The surface our binder covers has two parts: a set of strands rich in valine and tyrosine, and a patch of loops and helices dotted with prolines and lysines. It belongs to a phage gp6-like head-tail connector protein from Myroides.

Here is the target, possibly one domain of that protein: MVKAEVKEEEGVMLLDLKLAKKHLRVEEDYVEDDELIELQIASALAVAENYTGRKFAKGQIEIVTDSASDVTIEKKSMNDVVQGVEVIEEGVDSIPLPASAYYVNVGNAELYTVKFRDVVLTEGQQLKIVIDYGYTSKTLPKPIKQAMLLSVGEAFEKREDRAQGNNSAVNNLLRPYKKWA

And here is our starting minibinder, 71 residues long: SAEEFKADTEAAFDALLARIEELGLDDHIPLAEELQDKFRKAFKNGNTNLAQQYTDLGKEQAEFVESLAAQ

The two are predicted to dock like this:
Amino acid sequence: MVKAEVKEEEGVMLLDLKLAKKHLRVEEDYVEDDELIELQIASALAVAENYTGRKFAKGQIEIVTDSASDVTIEKKSMNDVVQGVEVIEEGVDSIPLPASAYYVNVGNAELYTVKFRDVVLTEGQQLKIVIDYGYTSKTLPKPIKQAMLLSVGEAFEKREDRAQGNNSAVNNLLRPYKKWA
Amino acid sequence: SAEEFKADTEAAFDALLARIEELGLDDHIPLAEELQDKFRKAFKNGNTNLAQQYTDLGKEQAEFVESLAAQ
């Protein structure tokens, strides 16, 4: 059995509120719209991730498997990394596998496979694969940041009604990051 | 060898950074620098698996940068 659990960090703050307010020409000390702008930032991120099919927000995936069989994983971002693998068992402290016990085959643009070498599990033991993905605010490519700022600006101008179609400038900035079909 | 792996990867990241600057794609420098830094830390810690993954990400980034230039 293979199960996956996603743990997201504070990656929702890829676009700083202060920067967004500057872009919107809202005074720094005028805080009445802060909650609205924060929701618009979160929405801009969600729309960008949905359009591209990629996670930009920093996060972590934990995949648990009952066997040392190959595990094929769909890429979440452009920079997924298998941080490590642990042997886990209920009521027992986890034990990291040595780096020599597994490796990552980069398959195609959308998939990769974790493979194991000479790993033997006893009854009750499982493997937990820990995968990091996404960007920090420092590493977020500026075209994505600009696309989010454009989306926030459009949403801020249309506060009362969001009848939003595709924004060609936003989509043009995001297109290079879009997953292949 | 480990020494060869490190030298090859460092050369690849140096080439990627130079190519990004040549193409005027400076927006992509911070990610390339982070990948190189992560490689160095993994290699220093003896985590060859993780070091190889960052090397592969660097190669993917190089291909991505070239695809942008071809548009």

Every structure and binding effect here is inferred by computation, not observed.

The binder's second helix sets D27, L31 and E34 against the target between Y135 and P143. Its third helix runs from N49 and Q53, on the strands, to F64 and L68, on target P176. Each round changes the best design so far, which we call the incumbent, and is compared with it.

We begin with H28F/P30T/D56V. The old residues only graze the target: H28 at Y177, P30 at K138 and T139, and D56 at V106. The thing to know about this trio is that it leaves the predicted interaction about where it was, so we keep the starting design. F28 now rests on target P143 and T30 on target K138, while V56 stays marginal. The changes may each be neutral, or they may cancel.

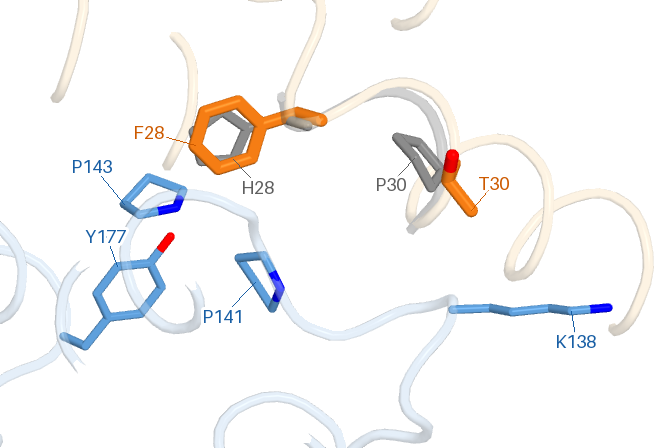
H28F/P30T near target K138, P141, P143 and Y177, with old side chains gray, new ones orange and target residues blue. The close-ups each come from a single predicted structure, whose polar contacts are dashed; the text counts only contacts that most of the models share.

Next is E34I, replacing a glutamate that lies against target T139. For predicted binding, E34I is severely detrimental. The binder can no longer be placed with confidence. Perhaps a stiff, branched hydrocarbon is a poor substitute for a flexible polar chain beside this loop.

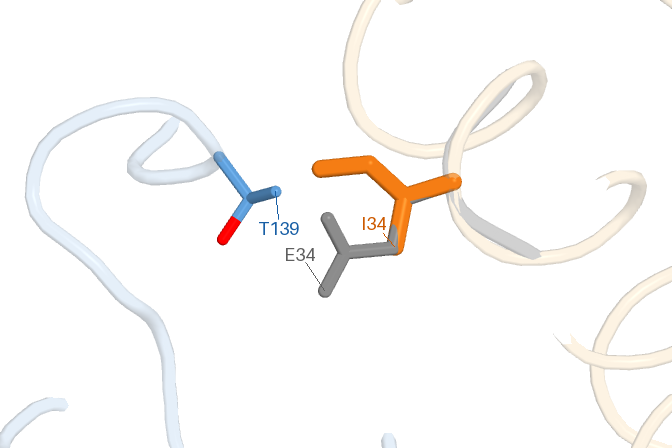
E34I beside target T139, overlaid on the earlier pose.

L50S changes a third-helix leucine that brushes target V81, V82 and Q83. Carrying it, the binder is impaired in predicted binding relative to the incumbent. Serine no longer reaches V81, although binder Q53 now does. The leucine may give useful hydrophobic cover, or support its own helix.

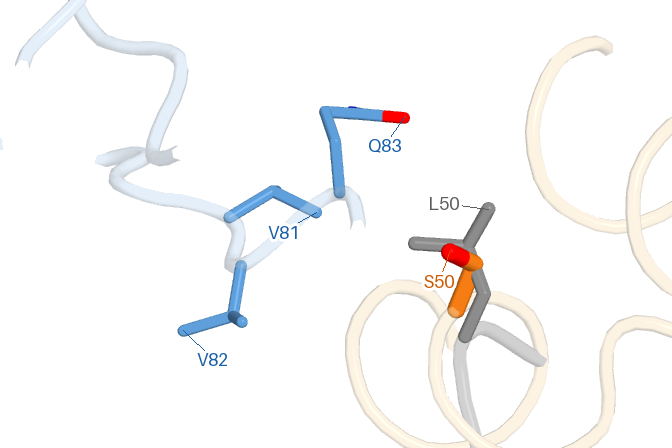
L50S with target V81, V82 and Q83.

Now take E34K/L57Y/L68Q, at residues touching target T139, N79 and P176 respectively. The thing to know about this set is that it greatly weakens the modelled interaction. No dependable bound arrangement emerges, and we cannot separate the reversed charge from the added bulk or the lost hydrophobic contact.

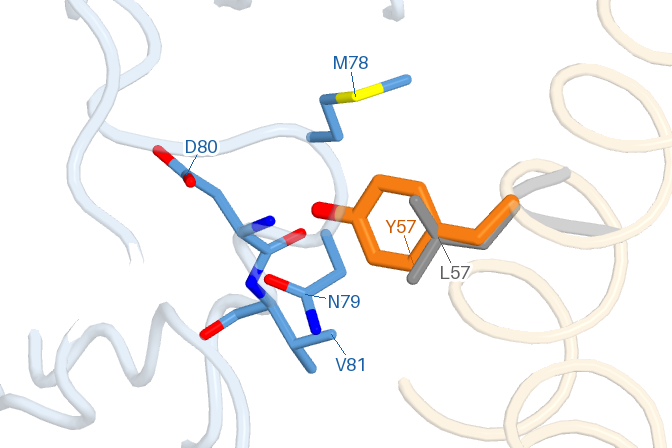
L57Y by target M78, N79, D80 and V81, overlaid on the earlier pose.

H28Q revisits the second-helix histidine that skims target Y177. For computed binding, H28Q is beneficial, and this becomes our incumbent. Glutamine lightly touches target P141 and Y177, and binder P30 settles against target T139. The benefit may come from letting the neighbouring helix turn sit closer.

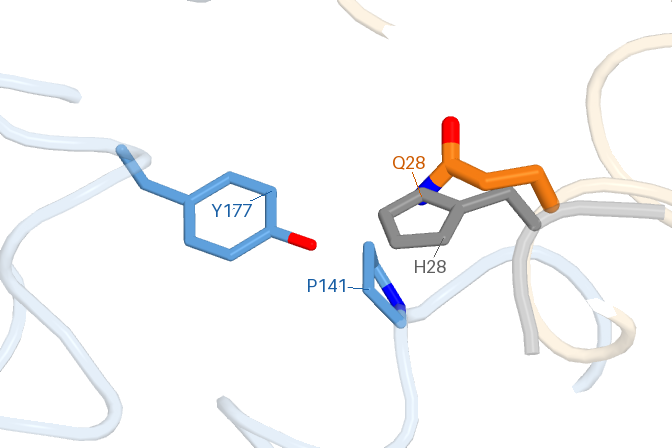
H28Q with target P141 and Y177.

On that background comes N47S/Q53R/D56N. In a binder loop, N47 touches target A99. Q53 hydrogen-bonds to the backbone of target V82 and lies against V82 and V104, while D56 meets target V106. With these changes, the binder is badly impaired in predicted binding, and its placement is uncertain. Arginine may not fit glutamine's niche, but this round does not isolate it.

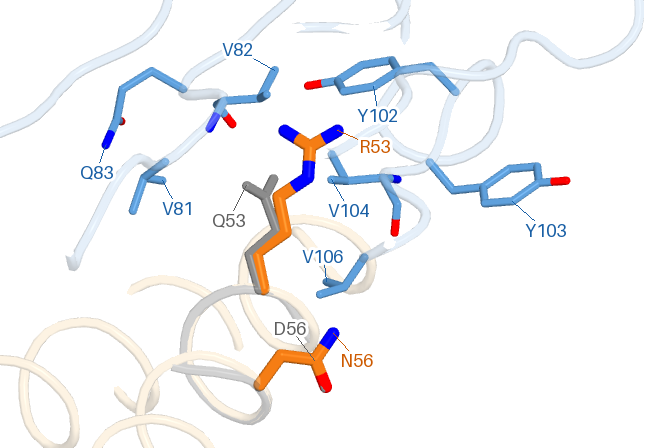
Q53R/D56N near target V82, V104 and V106, overlaid on the earlier pose.

P30Q replaces the proline resting on target K138 and T139. The thing to know here is that the predicted interaction weakens sharply. There is no reliable complex to inspect. Since threonine was tolerated in the opening combination, compactness may matter more than the proline ring itself.

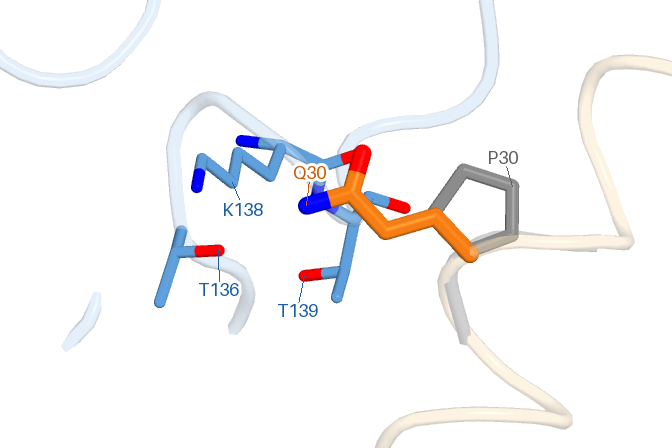
P30Q by target T136, K138 and T139, overlaid on the earlier pose.

E60Q changes the third-helix glutamate that forms a salt bridge with target K75. For modelled binding, it is strongly detrimental. Glutamine merely grazes target K75, M78 and V106, and binder L31 loses its contact with target T139. Because the two side chains are nearly the same size, the missing charge is the likely cause.

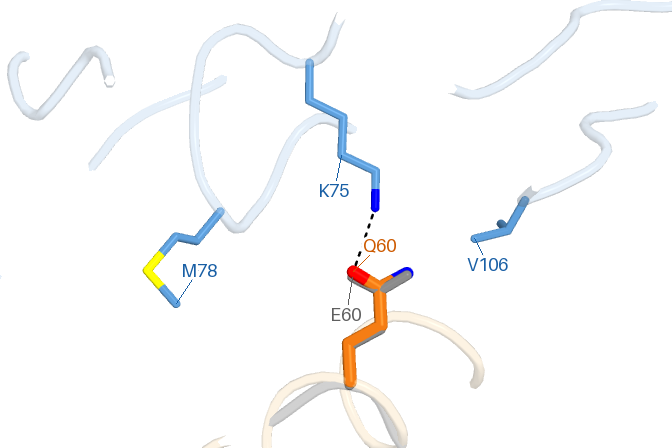
E60Q with target K75, M78 and V106.

F64W enlarges the ring nestled against target M78, P176 and Y177. Carrying F64W, the binder is expected to bind less well than the incumbent. Tryptophan keeps those partners, and binder N49 gains a hydrogen bond to the backbone of target A99, but binder L68 comes off target P176. The larger ring may prop the helix end away.

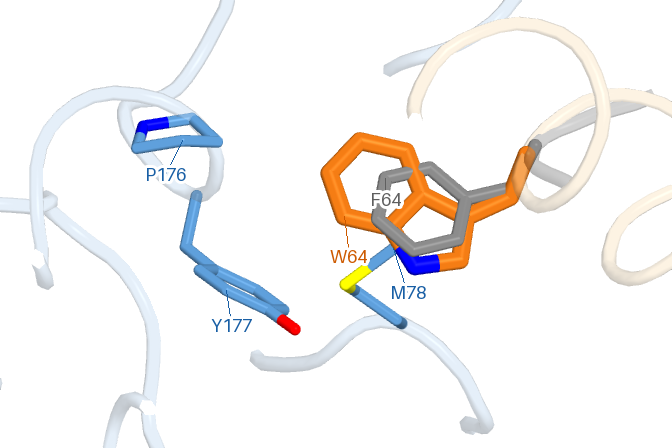
F64W with target M78, P176 and Y177.

With P30E, we put an acid in place of the proline beside target K138 and T139. What to know about P30E is that it greatly weakens the computed interaction. The binder adopts a different pose, with E30 against target N172. A nearby lysine does not guarantee a salt bridge, and glutamate, like glutamine, may be too long for the original spot.

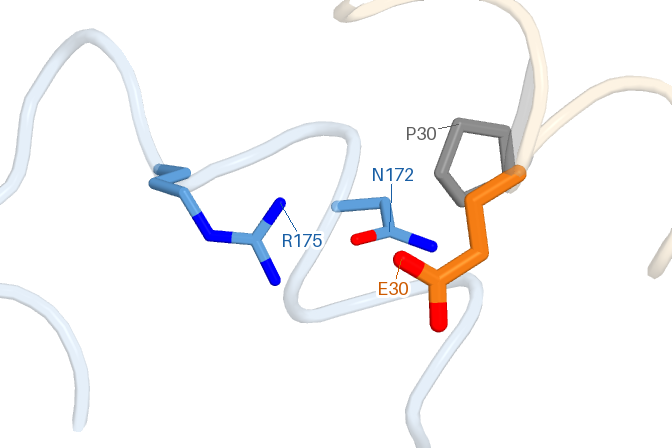
P30E near target N172 and R175, with the earlier binder overlaid on the variant's pose.

Q28F swaps the glutamine skimming target P141 and Y177 for an aromatic ring. For predicted binding, this is highly detrimental. Phenylalanine presses on target P141 and P143, and binder L31 gains target Y135, but binder P30 loses target T139. How the helix sits may matter more than added contact. The ring's neutral showing earlier came with other changes, and against the histidine design.

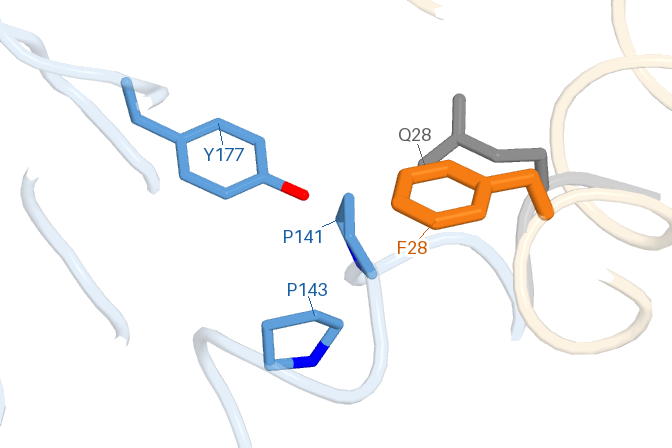
Q28F with target P141, P143 and Y177.

N49T alters an asparagine that touches target A99 and Y102 and hydrogen-bonds to the latter's backbone. Carrying it, the binder is essentially unchanged in predicted binding, so the incumbent stays. Threonine bonds to both backbones and lies against target Y102 and Y103, while binder D27 gains a bond to the backbone of target K142. Binder P30 slips off target T139, which may offset those gains.

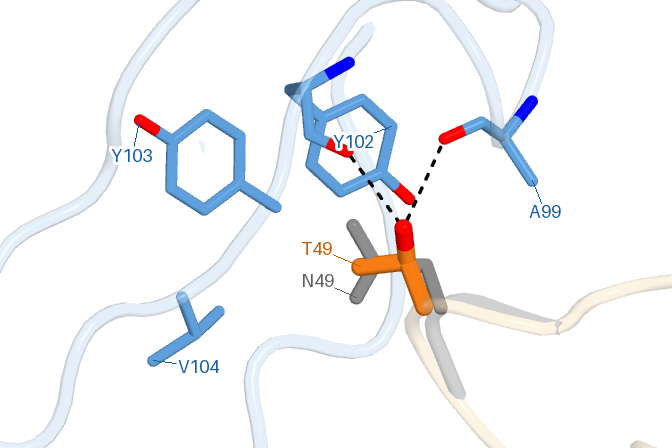
N49T with target A99, Y102, Y103 and V104.

Consider L50M/Y54E/D56E. L50 brushes the target strand from V81 to Q83, Y54 rests on target V81 and hydrogen-bonds to Q83, and D56 touches target V106. The thing to know is that this set weakens the modelled interaction drastically, leaving no trustworthy pose. Putting a charge where a ring covered valine is a plausible cause, though any of the changes could contribute.

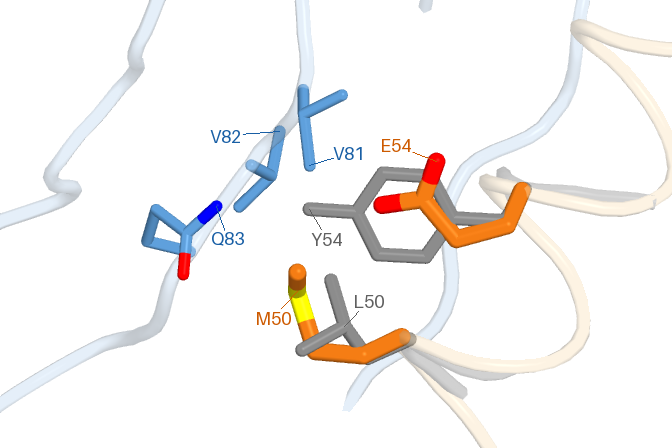
L50M/Y54E by target V81, V82 and Q83, overlaid on the earlier pose.

P30Q/F64Y/Q71I changes the proline on target K138 and T139, the ring on target M78, P176 and Y177, and the terminal glutamine grazing P176. For computed binding, the combination is very detrimental, and no settled placement emerges. P30Q did comparable damage alone, so we learn little about its companions.

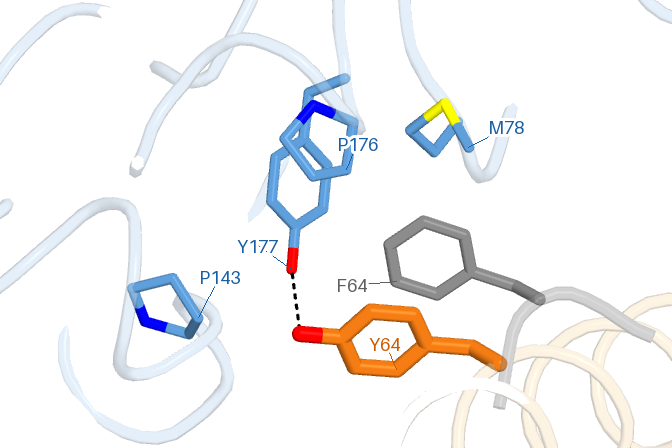
F64Y with target M78, P143, P176 and Y177.

Then we have L31I/N49T/S67Y. L31 touches target T139, N49 sits on target A99 and Y102, and S67 has no consistent partner. Carrying these changes, the binder is improved in predicted binding and becomes the incumbent. I31 reaches target P141 as well as T139, and Y67 lies against target P176. The backbone bonds from binder T49 and D27 reappear. Since N49T alone was neutral, the new hydrophobic contacts with target prolines probably help, though neither can take the credit by itself.

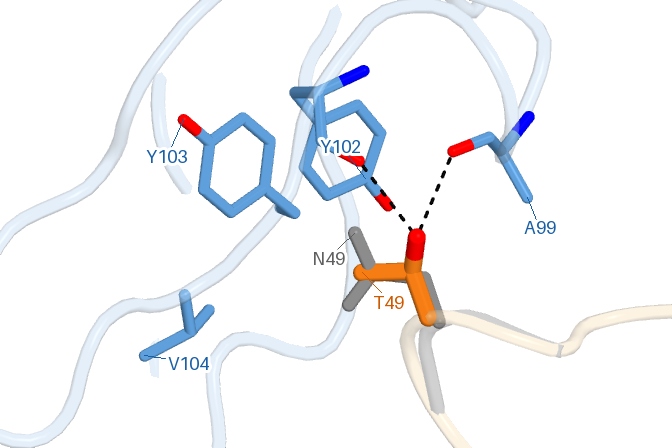
N49T, as part of this combination, with target A99, Y102, Y103 and V104.

D27K/Q28R/E34Q makes the second helix more positive. D27 leans on target K142 and bonds to its backbone, Q28 skims target P141 and Y177, and E34 meets target T139. The thing to know about these changes is that the predicted interaction is far weaker. The binder relocates: K27 pairs with target D33 and touches F156, R28 pairs with target E157 and bonds to the backbones of target L24 and R25, and Q34 meets target Y30. The added positive charge may suit the original lysine-bearing patch poorly.

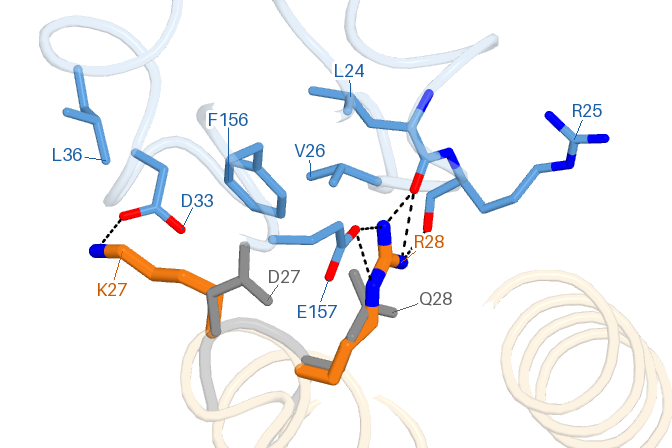
D27K/Q28R near target L24, R25, D33, F156 and E157, with the earlier binder overlaid on the variant's pose.

N47Q lengthens by one carbon the loop residue touching target A99. For modelled binding, it is markedly detrimental. Glutamine finds no lasting contact, and binder D56 leaves target V106. The shorter asparagine may support a loop shape that positions the third helix.

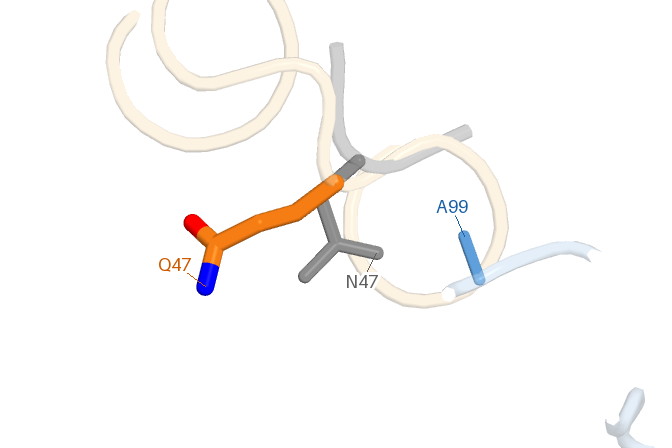
N47Q with target A99.

Y54L puts leucine in place of the tyrosine lying on target V81. With it, the binder is heavily impaired in predicted binding and has no convincing pose. Hydrophobicity alone seems insufficient here; the ring's reach or its hydroxyl may be needed.

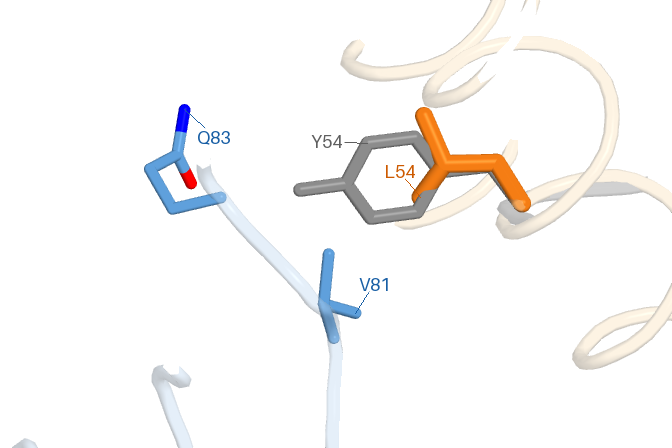
Y54L by target V81 and Q83, overlaid on the earlier pose.

Our best design therefore carries H28Q/L31I/N49T/S67Y. It is predicted to bind far better than the start, through a confidently modelled interface.

Here is its sequence: SAEEFKADTEAAFDALLARIEELGLDDQIPIAEELQDKFRKAFKNGNTTLAQQYTDLGKEQAEFVEYLAAQ

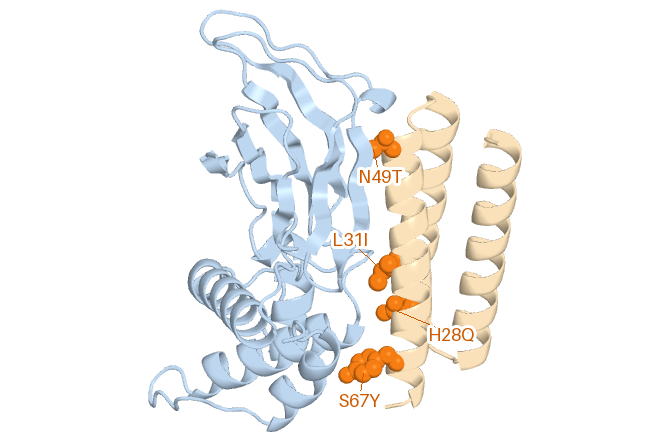
The whole final complex, with the target pale blue, the binder pale orange and side chains that differ from the start as orange spheres.

So what does this target want? Along its strands, the predictions favor hydrogen bonds to exposed backbone, from threonine or asparagine at binder position 49 and from Q53, which was never changed alone. Around these, they favor the short N47, the hydrophobic L50 and the aromatic Y54. Target K75 calls for an acid at binder position 60. Target P176 is best covered by binder F64, Y67 and L68, with phenylalanine preferred to tryptophan at 64.

On the binder's second helix, the predictions favor D27 bonding to the target backbone, glutamine at 28, a compact residue at 30, an aliphatic one at 31 and glutamate at 34. They argue against long polar chains at 30, phenylalanine in place of Q28 and, more tentatively, added positive charge along this helix. Throughout, they discourage gaining a contact at the cost of unseating a neighbour.